# Substitutions in a minibinder against a MarR-family regulator

The target is a DNA-binding transcriptional regulator of the MarR family from Bacteroidota, and the binder was a 67-residue helical miniprotein.

Target sequence: MKLEEEIKQSKFETERQKAILNVIYTANWIGSIQHKIFKKYKLTSPQYNVLRILRGKFPDPLTVSSIQERMLDKMSNASRLVDKLVEKGYAERSTCMYDRRQVDVVITSAGQKLLKEIEPELLDFHNAEMVLTEQDAAAVNEALDKIRG

Starting binder: QTPEEYAREFFRALDELFEELAKQAKRNGEDPEGVRRFFRRVLDNQQRQYPDDEDAQKLIRELRRKQ

Co-folded model of the target and the binder:
Amino acid sequence: MKLEEEIKQSKFETERQKAILNVIYTANWIGSIQHKIFKKYKLTSPQYNVLRILRGKFPDPLTVSSIQERMLDKMSNASRLVDKLVEKGYAERSTCMYDRRQVDVVITSAGQKLLKEIEPELLDFHNAEMVLTEQDAAAVNEALDKIRG
Amino acid sequence: QTPEEYAREFFRALDELFEELAKQAKRNGEDPEGVRRFFRRVLDNQQRQYPDDEDAQKLIRELRRKQ
């Protein structure tokens, strides 16, 4: 559905303004779809992102600071997200081998199993809802990177 | 910049953008409620992502009261 139809506004001052709104709308649309999936597993999207980051480095642990640097959403508070994931048994803390004042975080086997359950559902939904050719996707990537300079 | 500082700047920028869009809709003879509903959906999504972040929740509640 076109942006104009979704927000009931047909006049935009520039194509640039419209494109920024379309990015915001599309990001929110993807987020609401993902929310429906994550809710079934009592997770949030930022919690899922932390688990993906931790699995990407497994078996090597990451500090909270390192997780924070890798978050997609800079508003995410990695310390609070790790606290919740440890509470749920999907991550665990240990004293850093190289600096006992730092805390290492590693994904648990339960966390890895959870990711394996979620990922096929995300893929199925992604394939059913996000219909872009590889050419269109490449063009979108190029344009989006230009917005940030 | 802390996550909280980033969030305050991000939501302030969004609020300013959506307020301008509502004014543009009125100037063009369009109903600004479409834009306001869109902003509320953006805030709903953010609120759902951070249920355990009291700072984020407080900030989002403040923005909702302006709507």
């Amino acid at each position: 559905m076109k942006l104009e139809e979704e927000i009931k506004q047909s006049k935009f001052e520039t194509e640039r303004q419209k494109a920024i709104l379309n990015v915001i709308y599309t990001a929110n649309w993807i987020g609401s779809i993902q929310h429906k999936i994550f809710k079934k597993y009592k997770l949030t999207s930022p919690q899922y992102n932390v688990l993906r980051i931790l699995r990407g480095k497994f078996p090597d642990p990451l500090t909270v600071s390192s997780i924070q640097e890798r978050m997609l959403d800079k508003m995410s508070n990695a310390s609070r997200l790790v606290d919740k994931l440890v509470e749920k048994g999907y991550a665990e803390r240990s004293t850093c081998m190289y600096d006992r004042r730092q805390v290492d975080v590693v994904i648990t086997s339960a966390g890895q199993k959870l990711l394996k359950e979620i990922e096929p559902e995300l893929l199925d939904f992604h394939n059913a809802e996000m219909v872009l050719t590889e050419q269109d996707a490449a063009a979108v990537n190029e344009a989006l990177d230009k917005i940030r300079g | 910049q802390t996550p909280e500082e980033y969030a305050r700047e991000f939501f302030r920028a969004l609020d300013e953008l959506f307020e301008e869009l509502a004014k543009q809709a009125k100037r063009n003879g369009e109903d600004p409620e479409g834009v306001r509903r869109f902003f509320r959906r953006v805030l709903d999504n953010q609120q759902r992502q951070y249920p355990d972040d009291e700072d984020a929740q407080k900030l989002i509640r403040e923005l909702r009261r302006k709507q």

The target's site includes a helix presenting Gln17, Ile20, Leu21, Ile24, Tyr25, Asn28 and His35, the segment from Ile7 to Glu13 before it, and a second region comprising Pro46, the loop around Met75, Arg80 and Lys84. All structures and effects on binding here were computed, and none has been tested experimentally.

## Trial 1

Changing the binder's arginine 41 to serine increased its predicted affinity. In the second helix, the arginine had only grazed the target's Glu6, Tyr25 and Asn28, whereas serine hydrogen-bonded to that Asn28. A short polar side chain probably suited the spot better than a long, flexible one. Ser41 was carried forward.

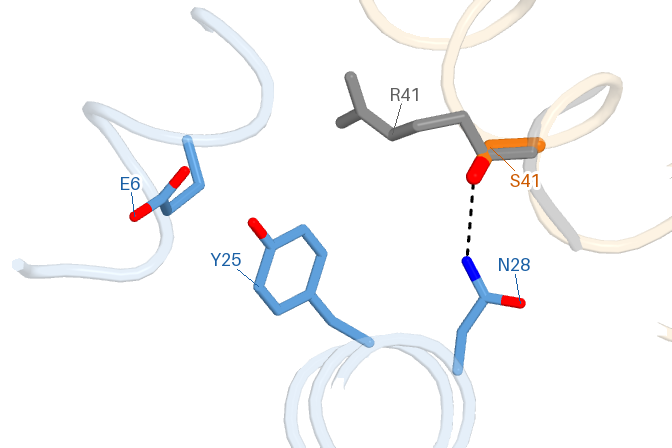
Arginine 41 to serine near target Glu6, Tyr25 and Asn28, with the old side chain gray, the new one orange and target residues blue. Each close-up shows one of several predicted models, with close polar atoms joined by dashes; the text follows the consensus of the predictions, so the two can differ.

## Trial 2

The variant with tyrosine 6 to glutamate, leucine 17 to valine and asparagine 28 to glutamate was predicted to bind far worse. In the first helix, Glu6 still lay against the target's Lys74 and Met75, Val17 remained marginal, and Glu28 gained a salt bridge to target Lys11. Trading an aromatic ring for a charge beside methionine may have hurt, but the contacts did not explain so large a drop.

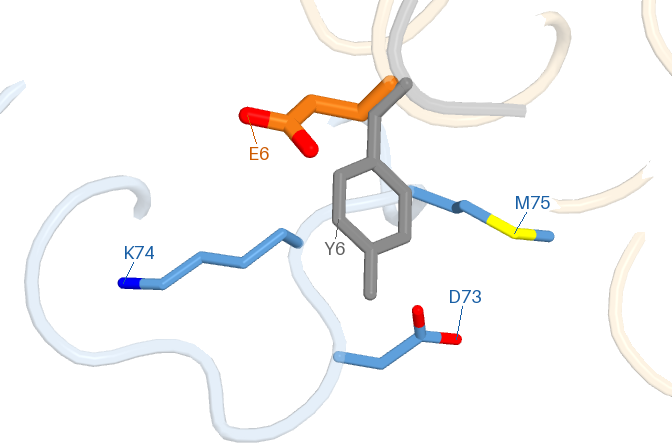
Tyrosine 6 to glutamate beside target Asp73, Lys74 and Met75.

## Trial 3

With tyrosine 6 to valine, leucine 21 to isoleucine, glutamate 30 to leucine and valine 42 to lysine, the predicted verdict was severe impairment. The variant could not be placed reliably on the target. Leucine could not reproduce the hydrogen bonds from the binder's loop residue Glu30 to target Ser10, and lysine put a charge where valine had rested on target Asn28. Any of the four could have been responsible.

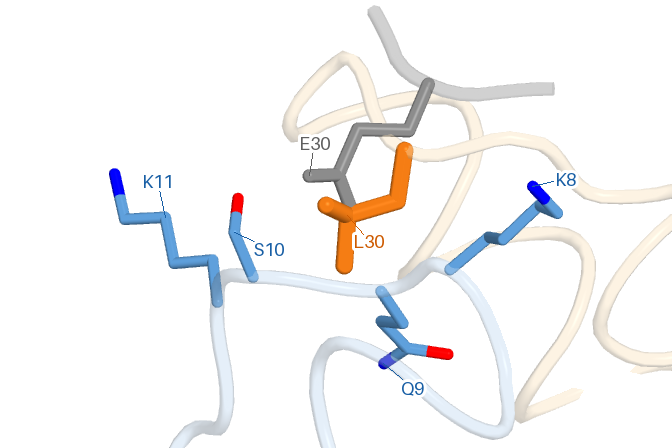
Glutamate 30 to leucine, laid onto the earlier design's pose, near target Lys8, Gln9, Ser10 and Lys11.

## Trial 4

With phenylalanine 11 to leucine, phenylalanine 38 to histidine, asparagine 45 to glutamine and arginine 48 to glutamate, the binder fell far below the best design so far in predicted binding. His38 kept the target's Ile7 and Tyr25 but exchanged Ile24 for Leu21. Gln45 lost the hydrogen bonds to target Asn28, Glu48 gained one to target His35, and Leu11 stayed on target Met75. No single cause stood out.

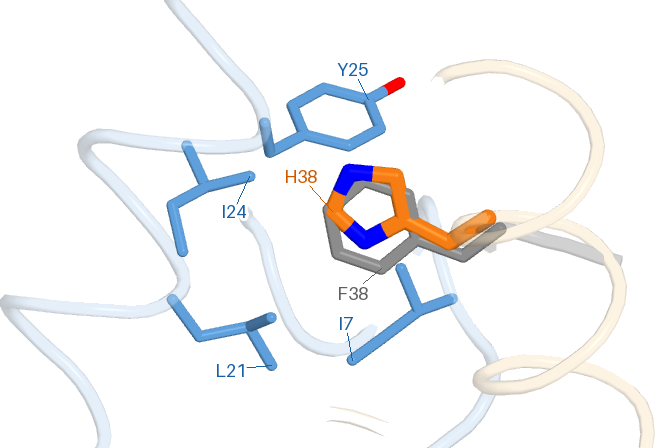
Phenylalanine 38 to histidine among target Ile7, Leu21, Ile24 and Tyr25.

## Trial 5

Introducing proline 3 to glycine, alanine 7 to isoleucine and glutamine 49 to methionine sharply decreased predicted affinity. Ile7 and Met49 kept their target partners, Met75 and Pro46. Glycine, however, gave up the proline's packing against target Met75, Ser76 and Asn77, and the binder's Tyr50 lost touch with target Pro46 and Ser76. A looser hold on this region was a plausible cause.

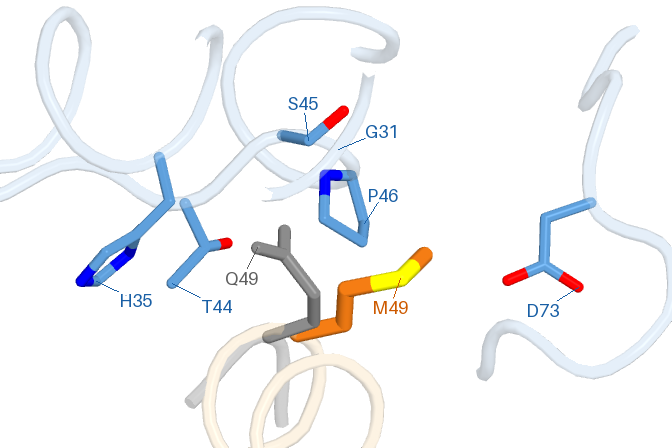
Glutamine 49 to methionine near target His35, Thr44, Ser45 and Pro46.

## Trial 6

The variant combining proline 3 to aspartate, glutamate 30 to methionine, arginine 37 to valine and glutamate 54 to leucine was expected to bind far worse. No dependable binding geometry emerged. The binder's Arg37 and Glu54 had hardly reached the target, so suspicion fell more on losing Pro3's packing and Glu30's hydrogen bonds.

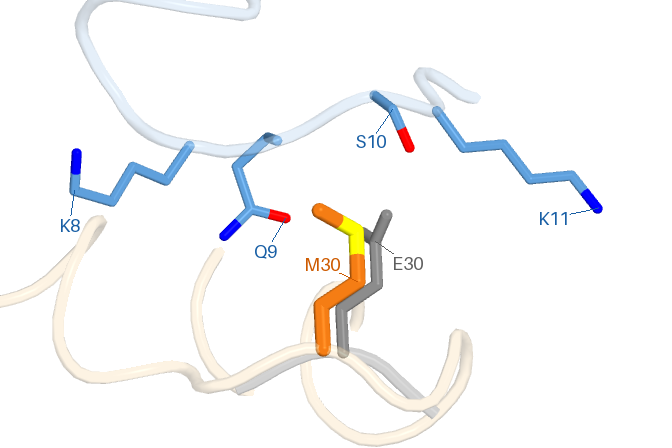
Glutamate 30 to methionine near target Lys8, Gln9, Ser10 and Lys11.

## Trial 7

For leucine 14 to phenylalanine, phenylalanine 38 to tyrosine and aspartate 52 to asparagine, the computed verdict was major impairment. The complex had no trustworthy arrangement. Asparagine removed the charge behind a salt bridge to target Lys84, while the other two substitutions added bulk near target Ile24 and may have crowded it.

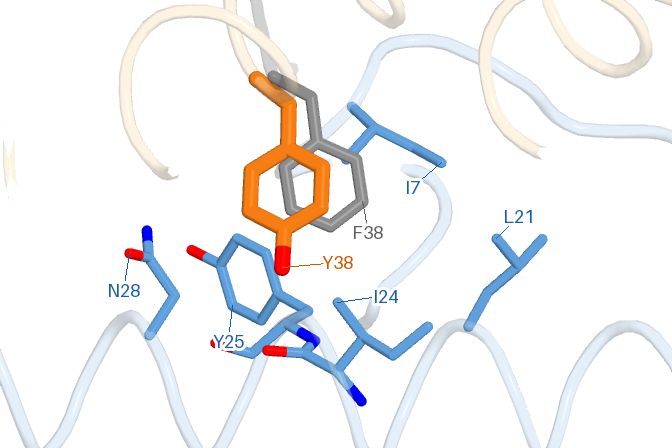
Phenylalanine 38 to tyrosine among target Ile7, Leu21, Ile24 and Tyr25.

## Trial 8

Carrying phenylalanine 38 to aspartate, valine 42 to threonine and arginine 48 to methionine, the binder was predicted to badly underperform the best design so far. Its placement was again uncertain. Burying a carboxylate where a ring had met the target's Ile7, Ile24 and Tyr25 would be costly, making Asp38 the likeliest, though unproven, cause.

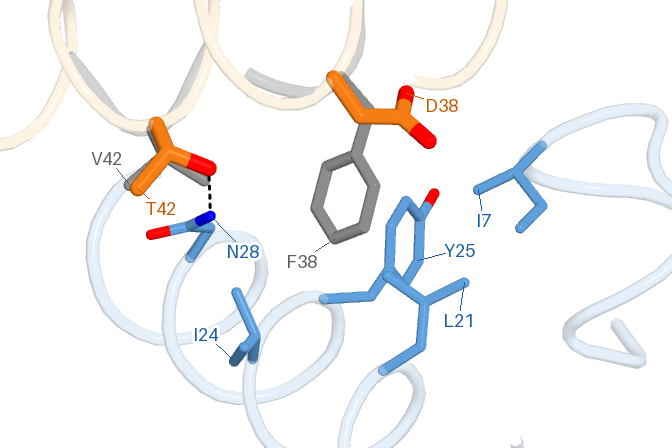
Phenylalanine 38 to aspartate and valine 42 to threonine near target Ile7, Ile24, Tyr25 and Asn28.

## Trial 9

Introducing alanine 7 to methionine, leucine 17 to phenylalanine and phenylalanine 38 to histidine increased predicted affinity. Where leucine had only brushed the target, Phe17 packed against its Gln17, Ile20, Leu21 and Ile24, and the binder's Phe18 joined in. Fuller coverage of this greasy helix face probably helped. Met7 stayed on target Met75, and His38 kept target Ile7 and Tyr25, showing that histidine was acceptable here despite trial 4. All three were kept.

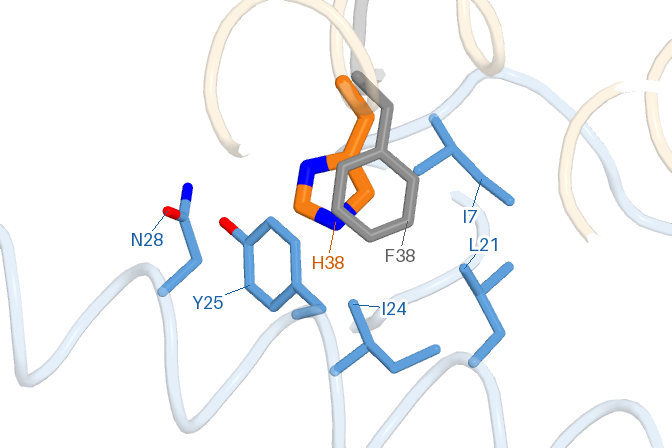
Phenylalanine 38 to histidine near target Ile7, Leu21, Ile24, Tyr25 and Asn28.

## Trial 10

The variant with methionine 7 to tryptophan, aspartate 31 to phenylalanine and tyrosine 50 to asparagine bound far worse in the predictions. Trp7 added a hydrogen bond to the backbone of target Met75, and position 31 made no lasting contact either way. Asn50 lost the tyrosine's hydrogen bond to target Asp73 and its packing on Met75, probably because it was too short.

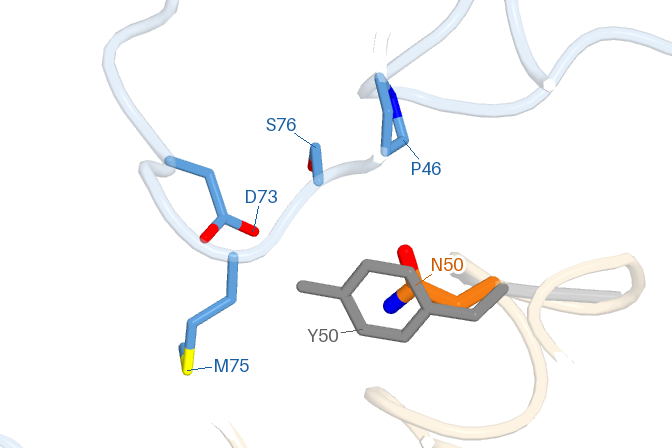
Tyrosine 50 to asparagine near target Pro46, Asp73, Met75 and Ser76.

## Trial 11

With arginine 8 to glutamate, asparagine 45 to leucine and glutamine 49 to glutamate, the predicted verdict was essentially no change. Leu45 traded hydrogen bonds for packing across the target's Asn28, Gly31, Ser32 and His35. Glu49 hydrogen-bonded to target His35 and the Ser45 backbone, while position 8 stayed off the interface. Gains and losses may have cancelled, and the set was not kept.

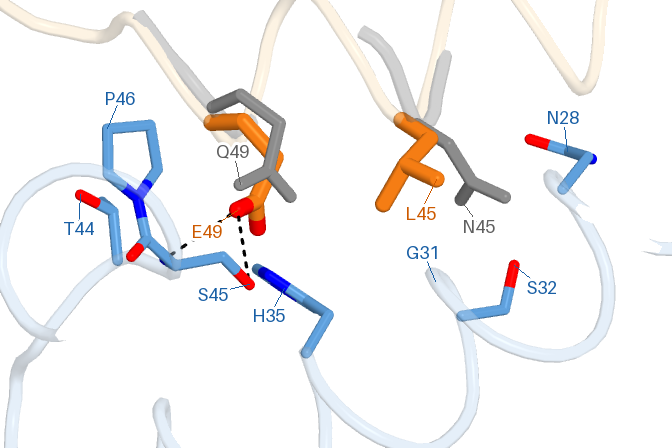
Asparagine 45 to leucine and glutamine 49 to glutamate near target Asn28, His35, Ser45 and Pro46.

## Trial 12

With tyrosine 6 to phenylalanine, leucine 14 to phenylalanine, arginine 48 to lysine and tyrosine 50 to proline, the binder was predicted to trail the best design so far by a wide margin. No convincing complex formed. Proline could not supply Tyr50's hydrogen bond to target Asp73, and Phe14 again added bulk beside target Ile24. Either could have mattered.

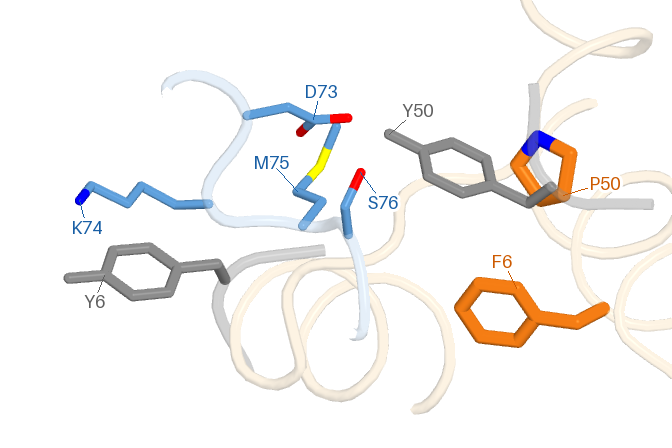
Tyrosine 6 to phenylalanine and tyrosine 50 to proline, laid onto the earlier design's pose, near target Asp73, Lys74, Met75 and Ser76.

## Trial 13

Introducing leucine 21 to valine, alanine 25 to leucine, valine 35 to isoleucine and arginine 48 to leucine raised predicted affinity. The smaller Val21 let go of target Leu21, which the binder's Ile35 and His38 now reached. Leu25 and Ile35 packed against target Gln9, previously only grazed from these positions, and Leu48 kept the contact with target His35. The helices apparently fitted more snugly, and all four were carried forward.

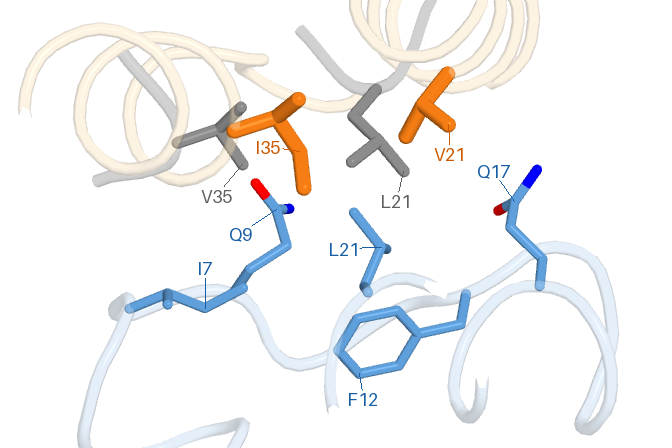
Leucine 21 to valine and valine 35 to isoleucine near target Gln9, Gln17 and Leu21.

## Trial 14

The variant with valine 21 to isoleucine, glutamate 30 to phenylalanine and arginine 37 to proline was predicted to bind far worse. Its position on the target was unresolved. Glu30 had formed a salt bridge with target Lys11, and Arg37 a hydrogen bond to the target's Ile7 backbone. Neither replacement could do the same, and proline may also have disrupted the second helix.

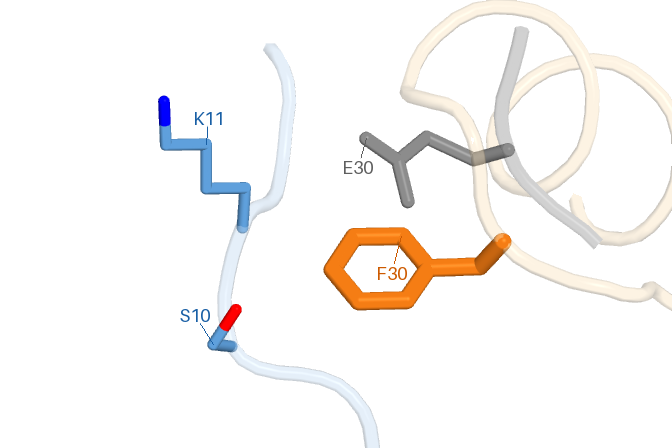
Glutamate 30 to phenylalanine beside target Ser10 and Lys11.

## Trial 15

For valine 21 to isoleucine, histidine 38 to phenylalanine and aspartate 53 to asparagine, the modelled verdict was impairment. Ile21 added contact with target Leu21. Phe38 kept the histidine's packing but lost its hydrogen bond to the target's Tyr25 backbone, and Asn53 lost the salt bridge to target Arg80. Those polar losses probably outweighed the extra packing.

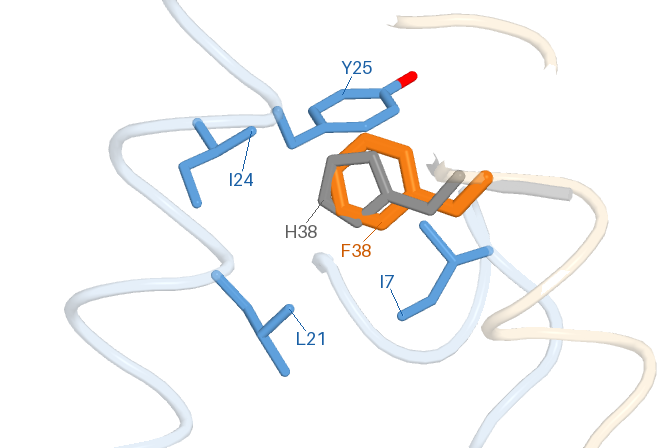
Histidine 38 to phenylalanine among target Ile7, Leu21, Ile24 and Tyr25.

## Trial 16

With methionine 7 to alanine, phenylalanine 17 to leucine, histidine 38 to phenylalanine and serine 41 to arginine, the binder underperformed the best design so far in predicted binding. All four restored starting residues. Leu17 lost the target's Ile20 and Ile24, and positions 38 and 41 lost their hydrogen bonds to target Tyr25 and Asn28. Arg41's new salt bridge to target Glu6 apparently did not compensate.

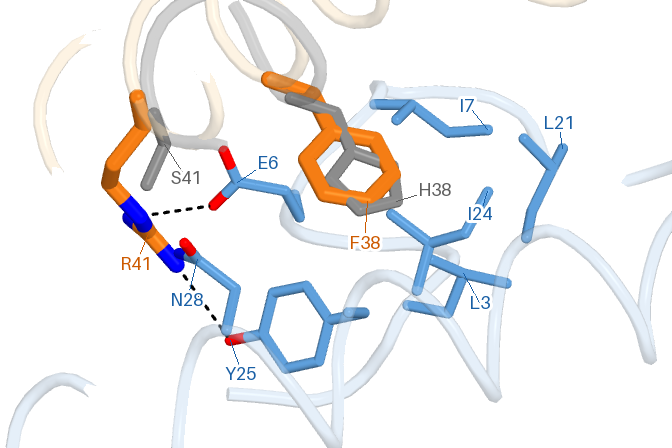
Histidine 38 to phenylalanine and serine 41 to arginine near target Glu6, Ile24, Tyr25 and Asn28.

## Trial 17

Introducing methionine 7 to arginine, glutamine 24 to asparagine and proline 51 to alanine left predicted affinity about unchanged. Arg7 hydrogen-bonded to the target's Met75 backbone but brought positive charge near its Arg80. Asn24 hydrogen-bonded to target Glu13 instead of Gln17, and Ala51 lost target Thr44. These exchanges seemed to balance, and none was kept.

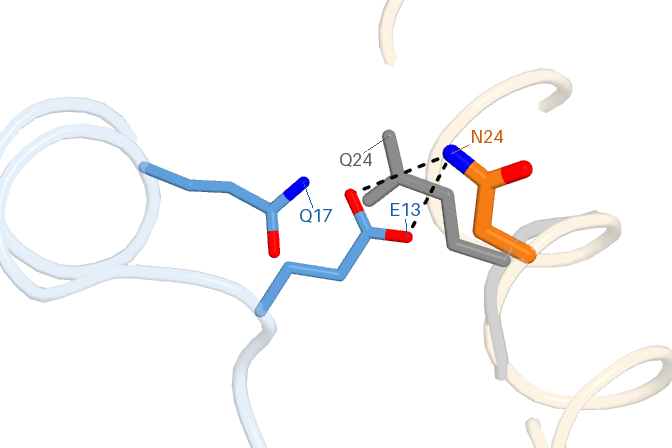
Glutamine 24 to asparagine near target Glu13 and Gln17.

## Trial 18

The variant with alanine 22 to isoleucine, asparagine 45 to leucine and glutamate 62 to lysine was predicted to bind better. Leu45 again replaced hydrogen bonding to target Asn28 with packing across Asn28, Gly31, Ser32 and His35. The other two made no steady target contact, but since Leu45 had brought no net gain among different partners in trial 11, they may have contributed indirectly. All three were kept.

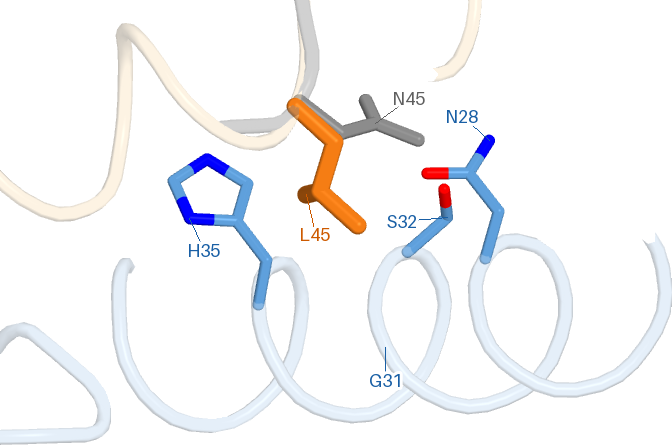
Asparagine 45 to leucine against target Asn28, Gly31, Ser32 and His35.

## What the predictions favor

The best design overall came from trial 18 and included the substitutions from trials 1, 9 and 13. It was predicted to bind far better than the start, with a confidently modelled interface.

Final binder: QTPEEYMREFFRALDEFFEEVIKQLKRNGEDPEGIRRHFRSVLDLQQLQYPDDEDAQKLIRKLRRKQ

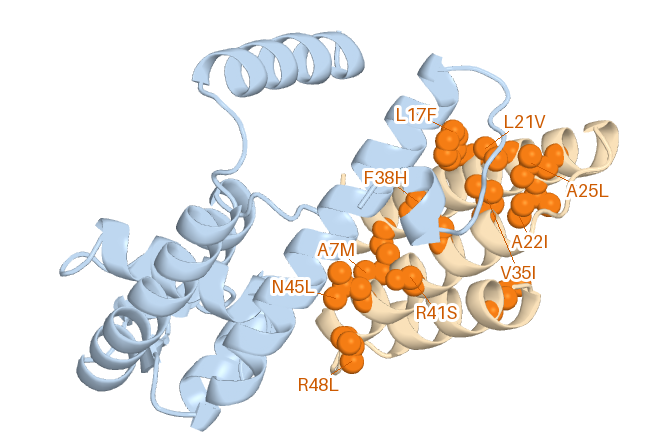
The final complex, with the target pale blue, the binder pale orange and side chains that differ from the start as orange spheres.

The predictions favored covering the target's Ile20, Leu21 and Ile24 with well-fitted nonpolar side chains, namely binder Phe17, Phe18 and Ile35, with a small Val21 alongside. At binder position 38 they favored histidine, which both packed and hydrogen-bonded, and at 41 a short serine facing target Asn28. Leucines at binder positions 45 and 48 suited the stretch toward target His35.

Around the target's Met75 loop, the favored binder kept Pro3, Tyr6 and Tyr50, while position 7 tolerated methionine or arginine. Binder Asp52 and Asp53 supplied negative charge for target Lys84 and Arg80.

The substitutions to avoid appeared only in combinations, so individual blame remained uncertain. The predictions disfavored sets that replaced the binder's Pro3, Tyr6 or Tyr50, made Glu30 hydrophobic, neutralized Asp52 or Asp53, or placed phenylalanine at 14, isoleucine at 21, or aspartate or tyrosine at 38.